User: The target is serine/threonine/tyrosine-interacting protein A isoform X1 from Hyalella azteca, possibly just one domain of it.

Target sequence: MVPEIEWRYNMRRHMQEVYPGLYLGPLSAVCEAKLPELETAGITHVLCVRSDVEASVMRPKFPQLFTYMEVEMTESTPLSSVLPQSLAFISSCREGEGRCLVQGFSGACRSAAIAVAFIMFDMHIPAVEAVQKVAAHRFCLTITPELLEQLRQYDAEVTSAQRARPMTPSDDDPPAKKARI

Starting 69-residue minibinder: PYSYFFPDDNPEEAEEDLRIFLILIKKVFERKGYSESEFEFFSRGITYAYRNGLIDVDFLKSIYERLKQ

This is the structural model for those sequences.
């Protein structure tokens, strides 16, 4: 795995654009000192991915500036239970020409898994390929084996659902590309 | 000035990470029923290690994650 940019240790404290209109970052990426960075990037939406313990330090600080959504996620929370609303929030943001920051405590594990899942959904690519795309821009990911397996399960669900849908001529992606796992 | 694990670390950001991390650890101690003095002792040890370059922020994260279990 080779990062797309020269990765430096302090970059972990900032957000990176990991997919068009989608940013991934830690708690420290959304602090008063970094508001100019968020404004320069054009952030409009912040998806806060945190546990109940972390909630006390990860409160939405700038509701006048950003549209927030909070998702409670611990190590025991199934990824599938948070993905529908998370992906809908990201999709709605991007359709409105907004830019979304997925913010976790570290921005490297559970929040990263949500960003990976969105890329899988939007590009129709496997979990491993989507992880590589995120890692190339934010080279500090620590997605656990348990979360990676849940991402692979999500991929299987998406592929199964696509096979059940009627095929239409208006689709830009040929069926052969969509059969790839 | 302190001697962080990475010598070119930003001191203000490094200290903010420590502060936030200690807030989270304190909440875990409270939930597990540890005393205030047990937290103060642990906190001093972690702070010393961090400010003297013995551990980095990823190690602080691993401590927090293990304590939550």
């Amino acid at each position: 795995m080779v990062p797309e940019i020269e990765w430096r240790y302090n970059m972990r404290r900032h957000m990176q654009e990991v997919y068009p209109g989608l940013y991934l970052g830690p708690l420290s990426a959304v602090c008063e000192a970094k508001l100019p960075e968020l404004e320069t990037a054009g952030i409009t939406h912040v998806l806060c991915v945190r546990s109940d313990v972390e909630a006390s330090v990860m409160r939405p600080k700038f509701p006048q500036l950003f549209t927030y959504m909070e998702v409670e996620m611990t190590e025991s929370t199934p990824l599938s239970s948070v993905l529908p609303q998370s992906l809908a929030f990201i999709s709605s943001c991007r359709e409105g020409e907004g830019r979304c920051l997925v913010q976790g405590f570290s921005g490297a594990c559970r929040s990263a898994a949500i960003a990976v899942a969105f890329i899988m959904f939007d590009m129709h690519i496997p979990a491993v390929e989507a992880v590589q795309k995120v890692a190339a821009h934010r080279f500090c990911l620590t997605i656990t084996p348990e979360l990676l397996e849940q991402l692979r399960q999500y991929d299987a669900e998406v592929t199964s659902a696509q096979r059940a849908r009627p095929m239409t001529p208006s689709d830009d992606d040929p069926p052969a590309k969509k059969a790839r796992i | 000035p302190y001697s962080y694990f990475f010598p070119d670390d930003n001191p203000e950001e490094a200290e903010e990470d420590l502060r936030i991390f200690l807030i989270l650890i304190k909440k875990v101690f409270e939930r597990k029923g540890y005393s205030e003095s047990e937290f103060e002792f642990f906190s001093r040890g972690i702070t010393y290690a961090y400010r003297n370059g013995l551990i980095d922020v990823d190690f602080l994260k691993s401590i927090y994650e293990r304590l939550k279990q």

What is the site like?

Expert: On the target, Tyr9, Arg12 and Arg13 form an aromatic, positively charged patch. Val53, Val57 and Phe105 offer hydrophobic surface, with Ser106 and the acidic Asp52, Glu54 and Glu75 nearby. The binder approaches mainly through helices 1 and 3 and an early loop. All structures and binding effects here are model predictions, and experiments might show otherwise.

User: What does the replacement V57L do in the binder's helix 3?

Expert: It is predicted to be harmless, with no real gain, so the start remains the working design. Leucine trades valine's packing against target Tyr9 for a backbone hydrogen bond to it, while binder Lys61 loses its hydrogen bonds.

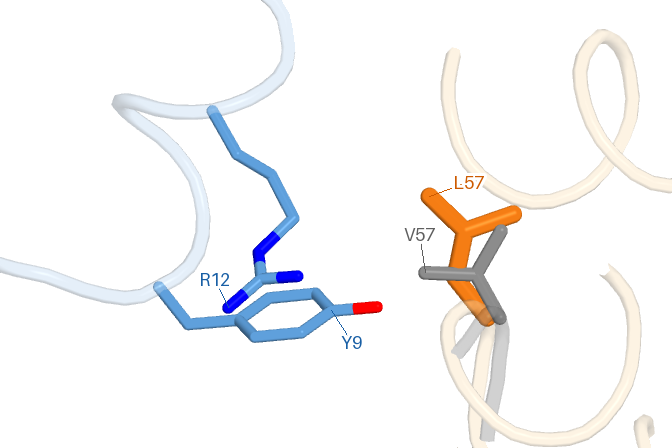
V57L near target Tyr9 and Arg12, with the old side chain gray, the new one orange and target residues blue. Only one of the repeated predictions is pictured each time, with dashes for its possible hydrogen bonds; the text follows the consensus of the predictions, so the two can differ.

User: And K61Y, in the same helix?

Expert: The modelled interaction gets stronger, and this becomes the working design. Lysine hydrogen-bonded to target Ser106 and Thr142; tyrosine instead packs against Phe105 and Ser106. A ring probably suits that partly hydrophobic surface better than a flexible, charged chain.

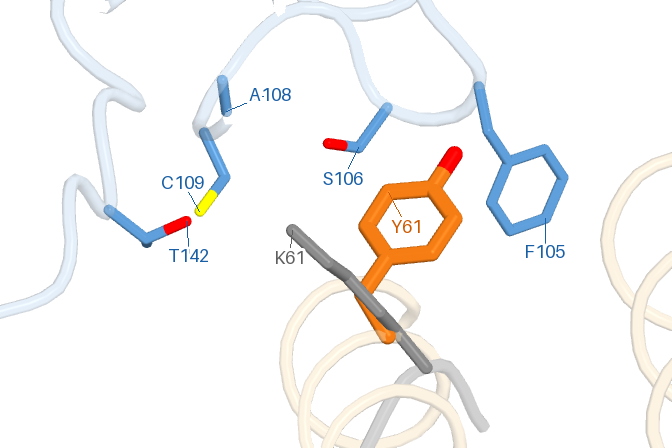
K61Y with target Phe105, Ser106 and Thr142.

User: How does E65Y fare, a turn further along?

Expert: It outperforms the working design in silico and is carried forward. Glutamate formed a salt bridge with target Arg110 but sat near the like-charged Glu54 and Glu75. Tyrosine likely relieves that repulsion, and it both packs against and hydrogen-bonds to target Ser106.

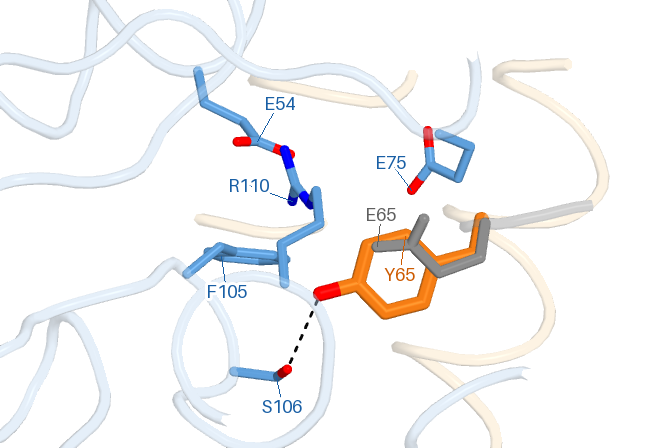
E65Y among target Glu54, Glu75, Ser106 and Arg110.

User: What about F6P/V57S/Y64W/Q69K?

Expert: This candidate is expected to hurt badly. Binder Ser57 only grazes target Tyr9, which valine held through packing and a backbone hydrogen bond. Pro6 still meets Tyr9, Trp64 retains tyrosine's contacts and Lys69 reaches target Glu75. The serine is a suspect, but nothing isolates it.

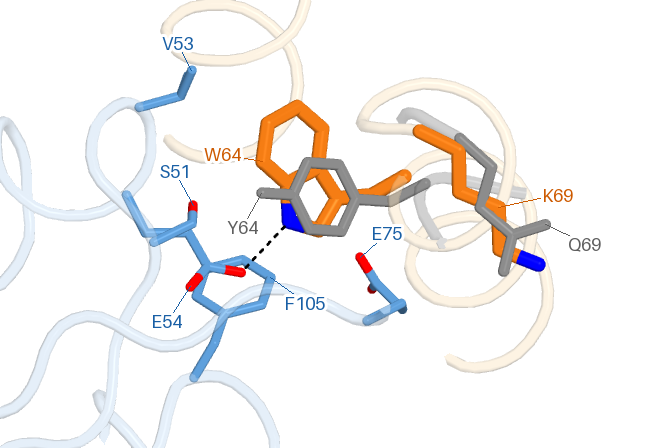
Y64W and Q69K near target Val53, Glu54, Glu75 and Phe105.

User: And E13W/K27F/D56V/Y61Q?

Expert: The modelled interaction gets far weaker, with no reliable placement of the binder. The replacements remove Glu13, which paired with target Lys34, and the Tyr61 ring that lay against target Phe105. Either loss might matter.

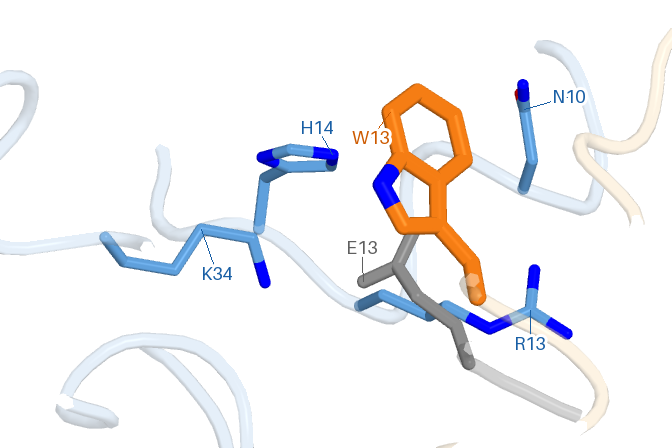
E13W near target Arg13 and Lys34.

User: What does D56L do alone, in the loop before helix 3?

Expert: It is predicted to be very harmful. Leucine packs against target Tyr9 as aspartate did, so the contacts explain little. Aspartate often caps the start of a helix, a role leucine could not fill.

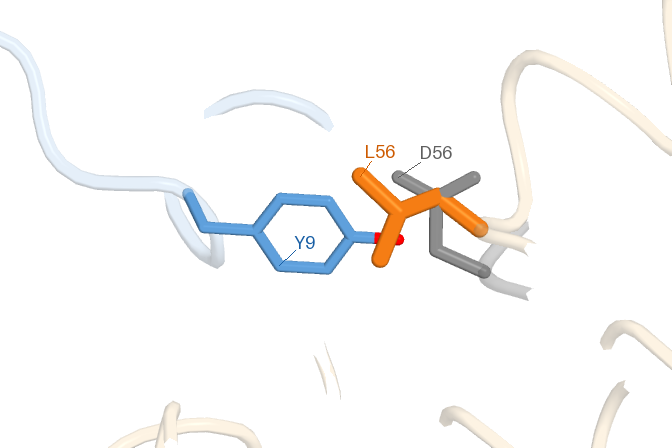
D56L beside target Tyr9.

User: How about F6M/A14D/L24W/D56I?

Expert: It underperforms severely in silico, leaving the binding position uncertain. Binder Leu24 nestled among target Val53, Glu54, Val57 and Phe105, where tryptophan may be too bulky. However, Asp56 is lost too, so the cause is unresolved.

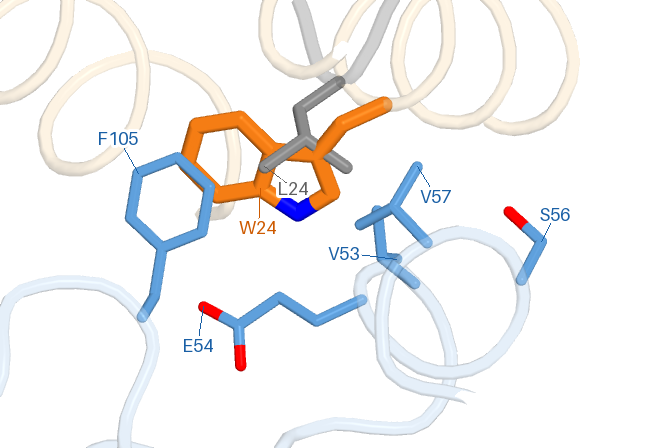
L24W with target Val53, Glu54, Val57 and Phe105.

User: What happens with F6H/E13F/R31K/D58L?

Expert: The modelled interaction weakens sharply. The binder loses salt bridges from Glu13 to target Lys34 and from Asp58 to target Arg12, while His6 hardly reaches target Tyr9. Lys31 preserves the bridge to target Asp52. Removing acids from a basic surface plausibly contributes.

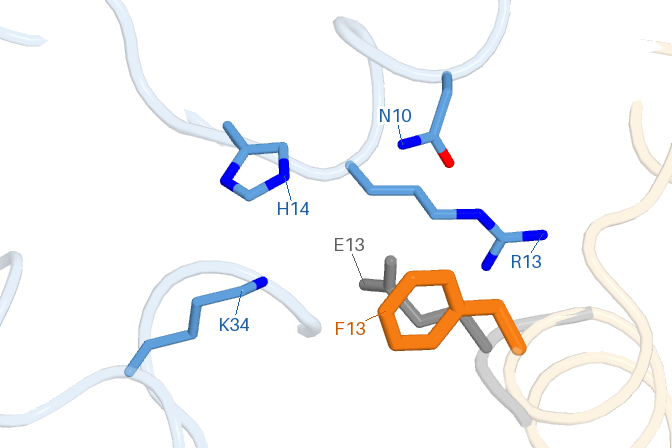
E13F beside target Arg13 and Lys34.

User: And V57F?

Expert: This is expected to hurt. The ring packs against target Arg12 and Phe105 but gives up valine's hold on Tyr9, and binder Tyr65 loses its hydrogen bond to target Ser106. The larger side chain may shift helix 3.

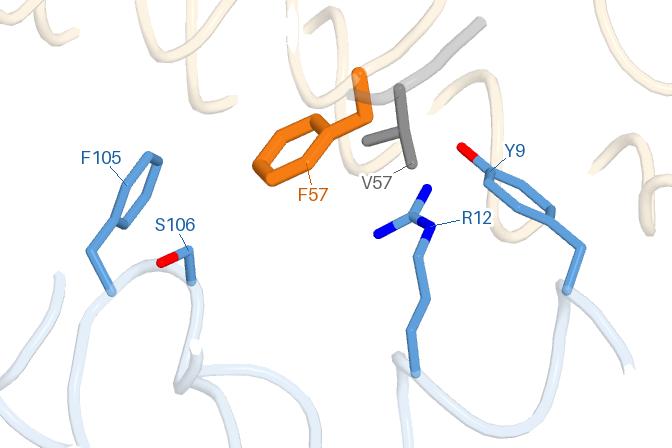
V57F among target Tyr9, Arg12 and Phe105.

User: What is the prediction for F6L/N10H/A14F/K27D?

Expert: It is predicted to be severely harmful, and no dependable complex emerges. Binder Phe6 had packed against target Tyr9, and Lys27 against target Val53; Asn10 and Ala14 only brushed target Arg13. The old contacts cannot identify the cause.

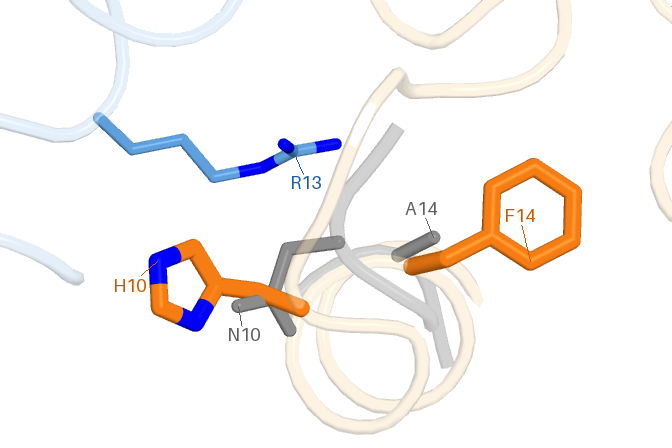
N10H and A14F near target Arg13, with the variant laid onto the earlier design's pose.

User: How does R31W/D58F/Y61W/Y65R compare?

Expert: It underperforms by a wide margin in silico. Salt bridges to target Asp52 and Arg12 disappear, and neither position 61 nor 65 holds target Ser106 any longer. Binder Phe58 packs against target Tyr9 and Arg12, apparently too little compensation.

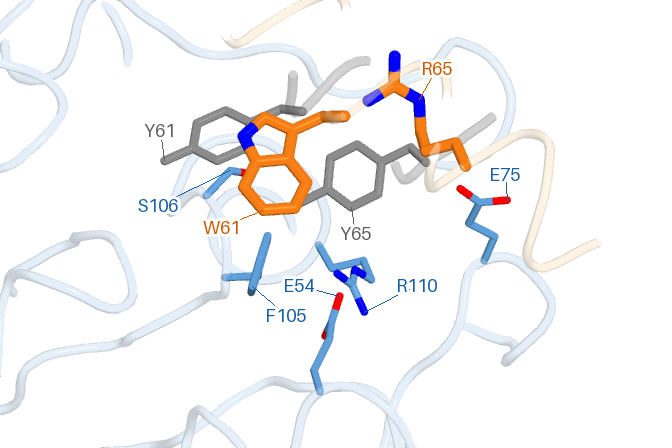
Y65R and Y61W near target Glu75, Phe105 and Ser106.

User: What about D9N, in the binder's early loop?

Expert: The modelled interaction gets much weaker. Aspartate packed against target Tyr9 and formed a salt bridge with Arg13, whereas asparagine makes no lasting contact. Their shapes are similar, which points to the missing charge.

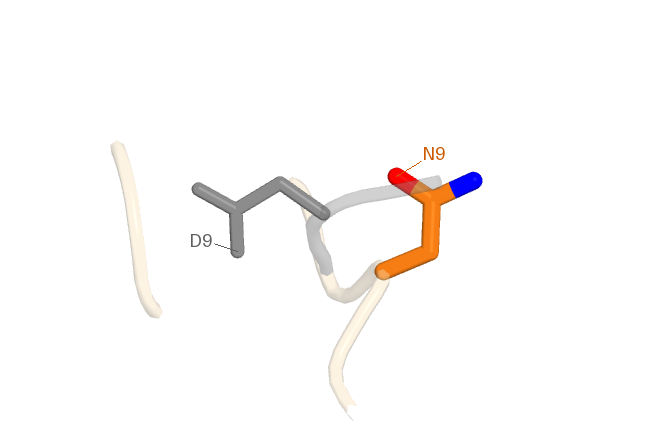
D9N, with the old binder laid onto the new pose and no target residue close enough to draw.

User: And D9I?

Expert: It too is expected to hurt greatly. Isoleucine keeps the packing against target Tyr9 but cannot pair with Arg13. Binder Glu13 picks up that salt bridge, as it does with D9N, yet the loop itself seems to need an acid there.

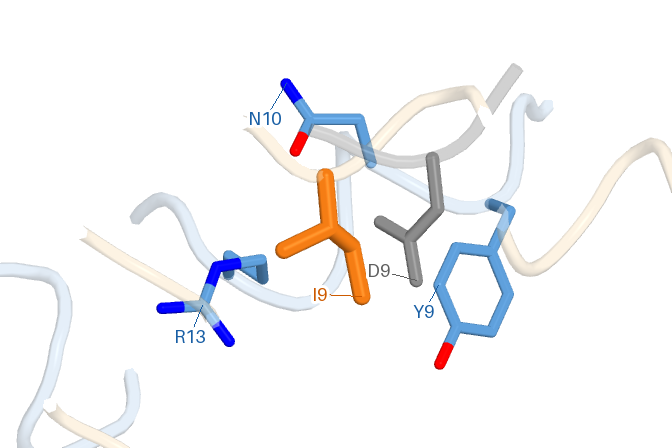
D9I with target Tyr9, Asn10 and Arg13.

User: What comes of A14L/L24M/R31Y/Q69I?

Expert: The candidate underperforms in silico. Binder Met24 keeps leucine's partners, Leu14 stays peripheral and Ile69 meets target Val53. Tyr31 reduces the salt bridge with target Asp52 to a hydrogen bond, and bridges to target Lys34 and Glu54 vanish. Poorer charge pairing may be responsible.

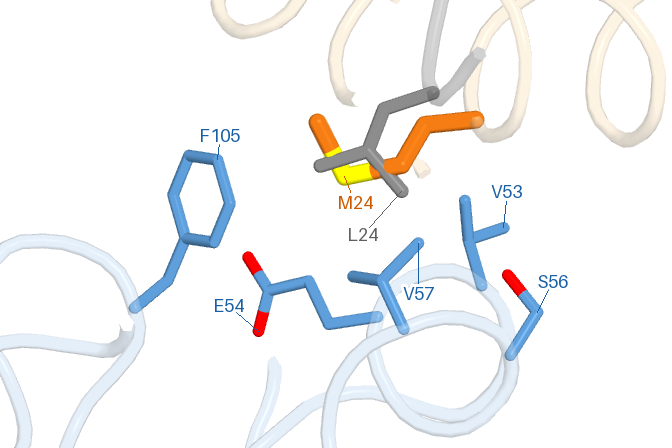
L24M among target Val53, Glu54, Val57 and Phe105.

User: And Y65V?

Expert: It is predicted to be harmful. Valine loses tyrosine's packing and hydrogen bond with target Ser106 and merely skims Glu75. This suggests tyrosine offers reach and a polar tip, beyond simply being uncharged.

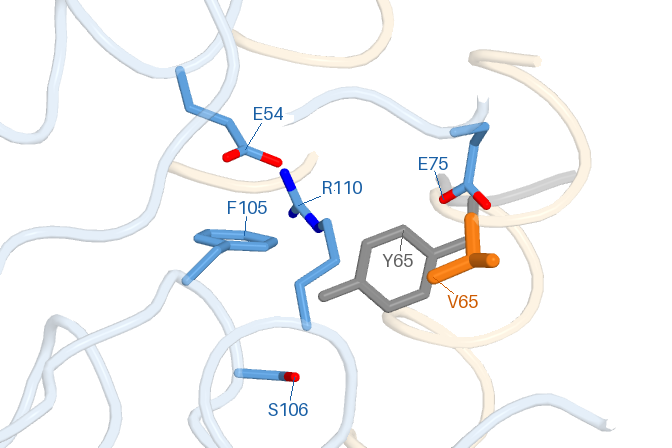
Y65V near target Glu75 and Ser106.

User: How about N10E/E13D/Y64H/Y65L?

Expert: The modelled interaction gets far weaker, and the binder has no trustworthy position. Two of its tyrosines go: Tyr64, which engaged target Glu54 and Phe105, and Tyr65, which engaged Ser106. Their loss may contribute, though the other replacements could too.

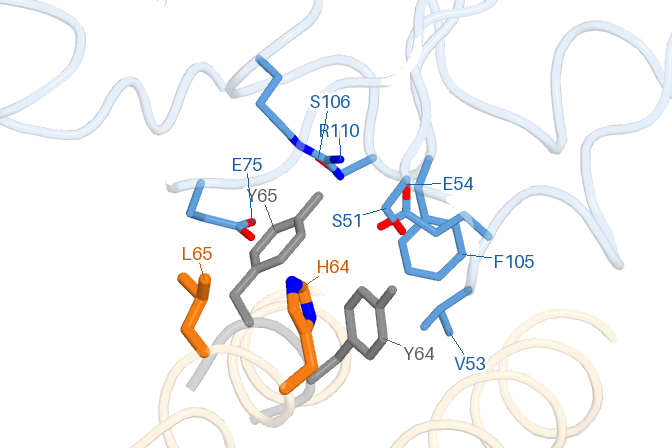
Y64H and Y65L near target Glu54, Phe105 and Ser106, with the variant laid onto the earlier design's pose.

User: What does P7R/T47S/V57L/K68A do?

Expert: It outperforms in silico and becomes the working design. Binder Leu57 keeps the backbone hydrogen bond to target Tyr9 and shifts its packing to Arg12. Ala68 gives up lysine's bonds to target Ser51, Glu54 and Glu75, but also removes a positive charge near Arg110. Arg7 and Ser47 make no stable target contact, while binder Asp8 takes over from Asp9 in pairing with target Arg13. No single replacement can be credited; V57L alone was neutral in the starting design.

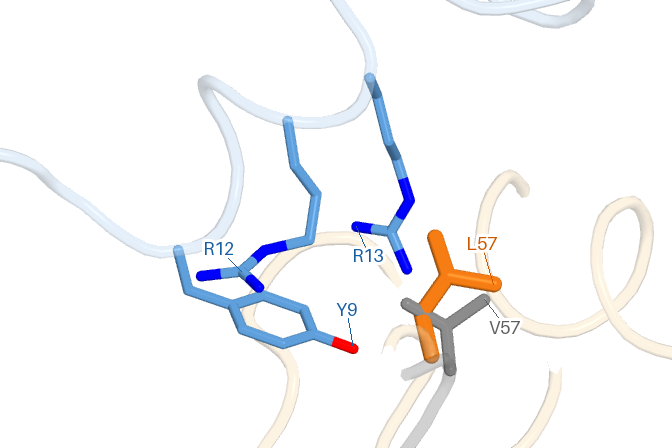
V57L with target Tyr9, Arg12 and Arg13.

User: And Q69H, at the binder's tail?

Expert: It is predicted to be harmless but no improvement, so glutamine stays. Glutamine packs against target Glu75 and histidine only brushes it, suggesting this contact matters little.

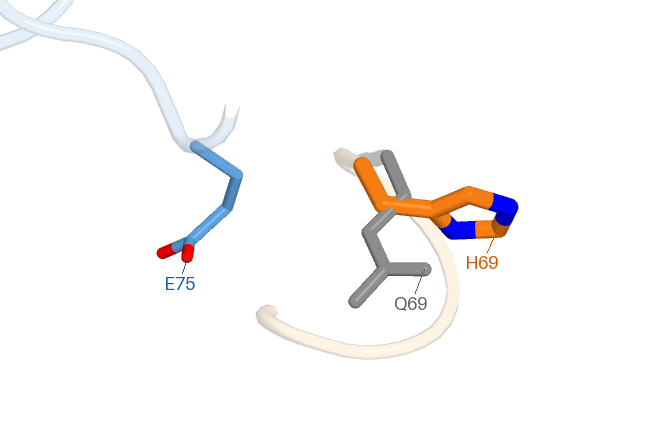
Q69H beside target Glu75.

User: Which design is best overall, and what does this target want?

Expert: The best carries P7R/T47S/V57L/K61Y/E65Y/K68A. It far outperforms the start in silico, with a confidently predicted interface.

Final sequence: PYSYFFRDDNPEEAEEDLRIFLILIKKVFERKGYSESEFEFFSRGISYAYRNGLIDLDFLYSIYYRLAQ

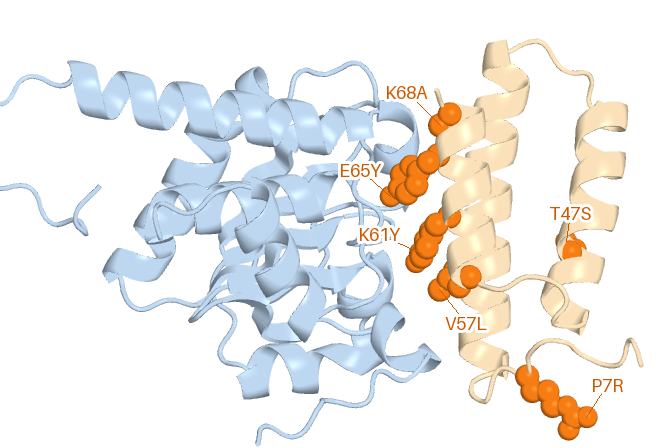
The final complex, with the target pale blue, the binder pale orange and side chains that differ from the start as orange spheres.

The predictions favor tyrosines at binder positions 61 and 65, against target Phe105 and Ser106, and valine or leucine at 57, by target Tyr9 and Arg12. They also favor Asp56 and an acidic early loop facing target Arg13.

Other binder contacts persist but are never tested singly. Phe6 meets target Tyr9, Ile20 and Leu24 cover target Val57 and Phe105, and Tyr64 engages target Glu54 and Phe105. Glu13, Asp17, Arg31 and Asp58 pair with target Lys34, Arg13, Asp52 and Arg12, respectively.

The predictions argue against neutralizing binder Asp9, or placing leucine at 56, phenylalanine at 57, or glutamate or valine at 65.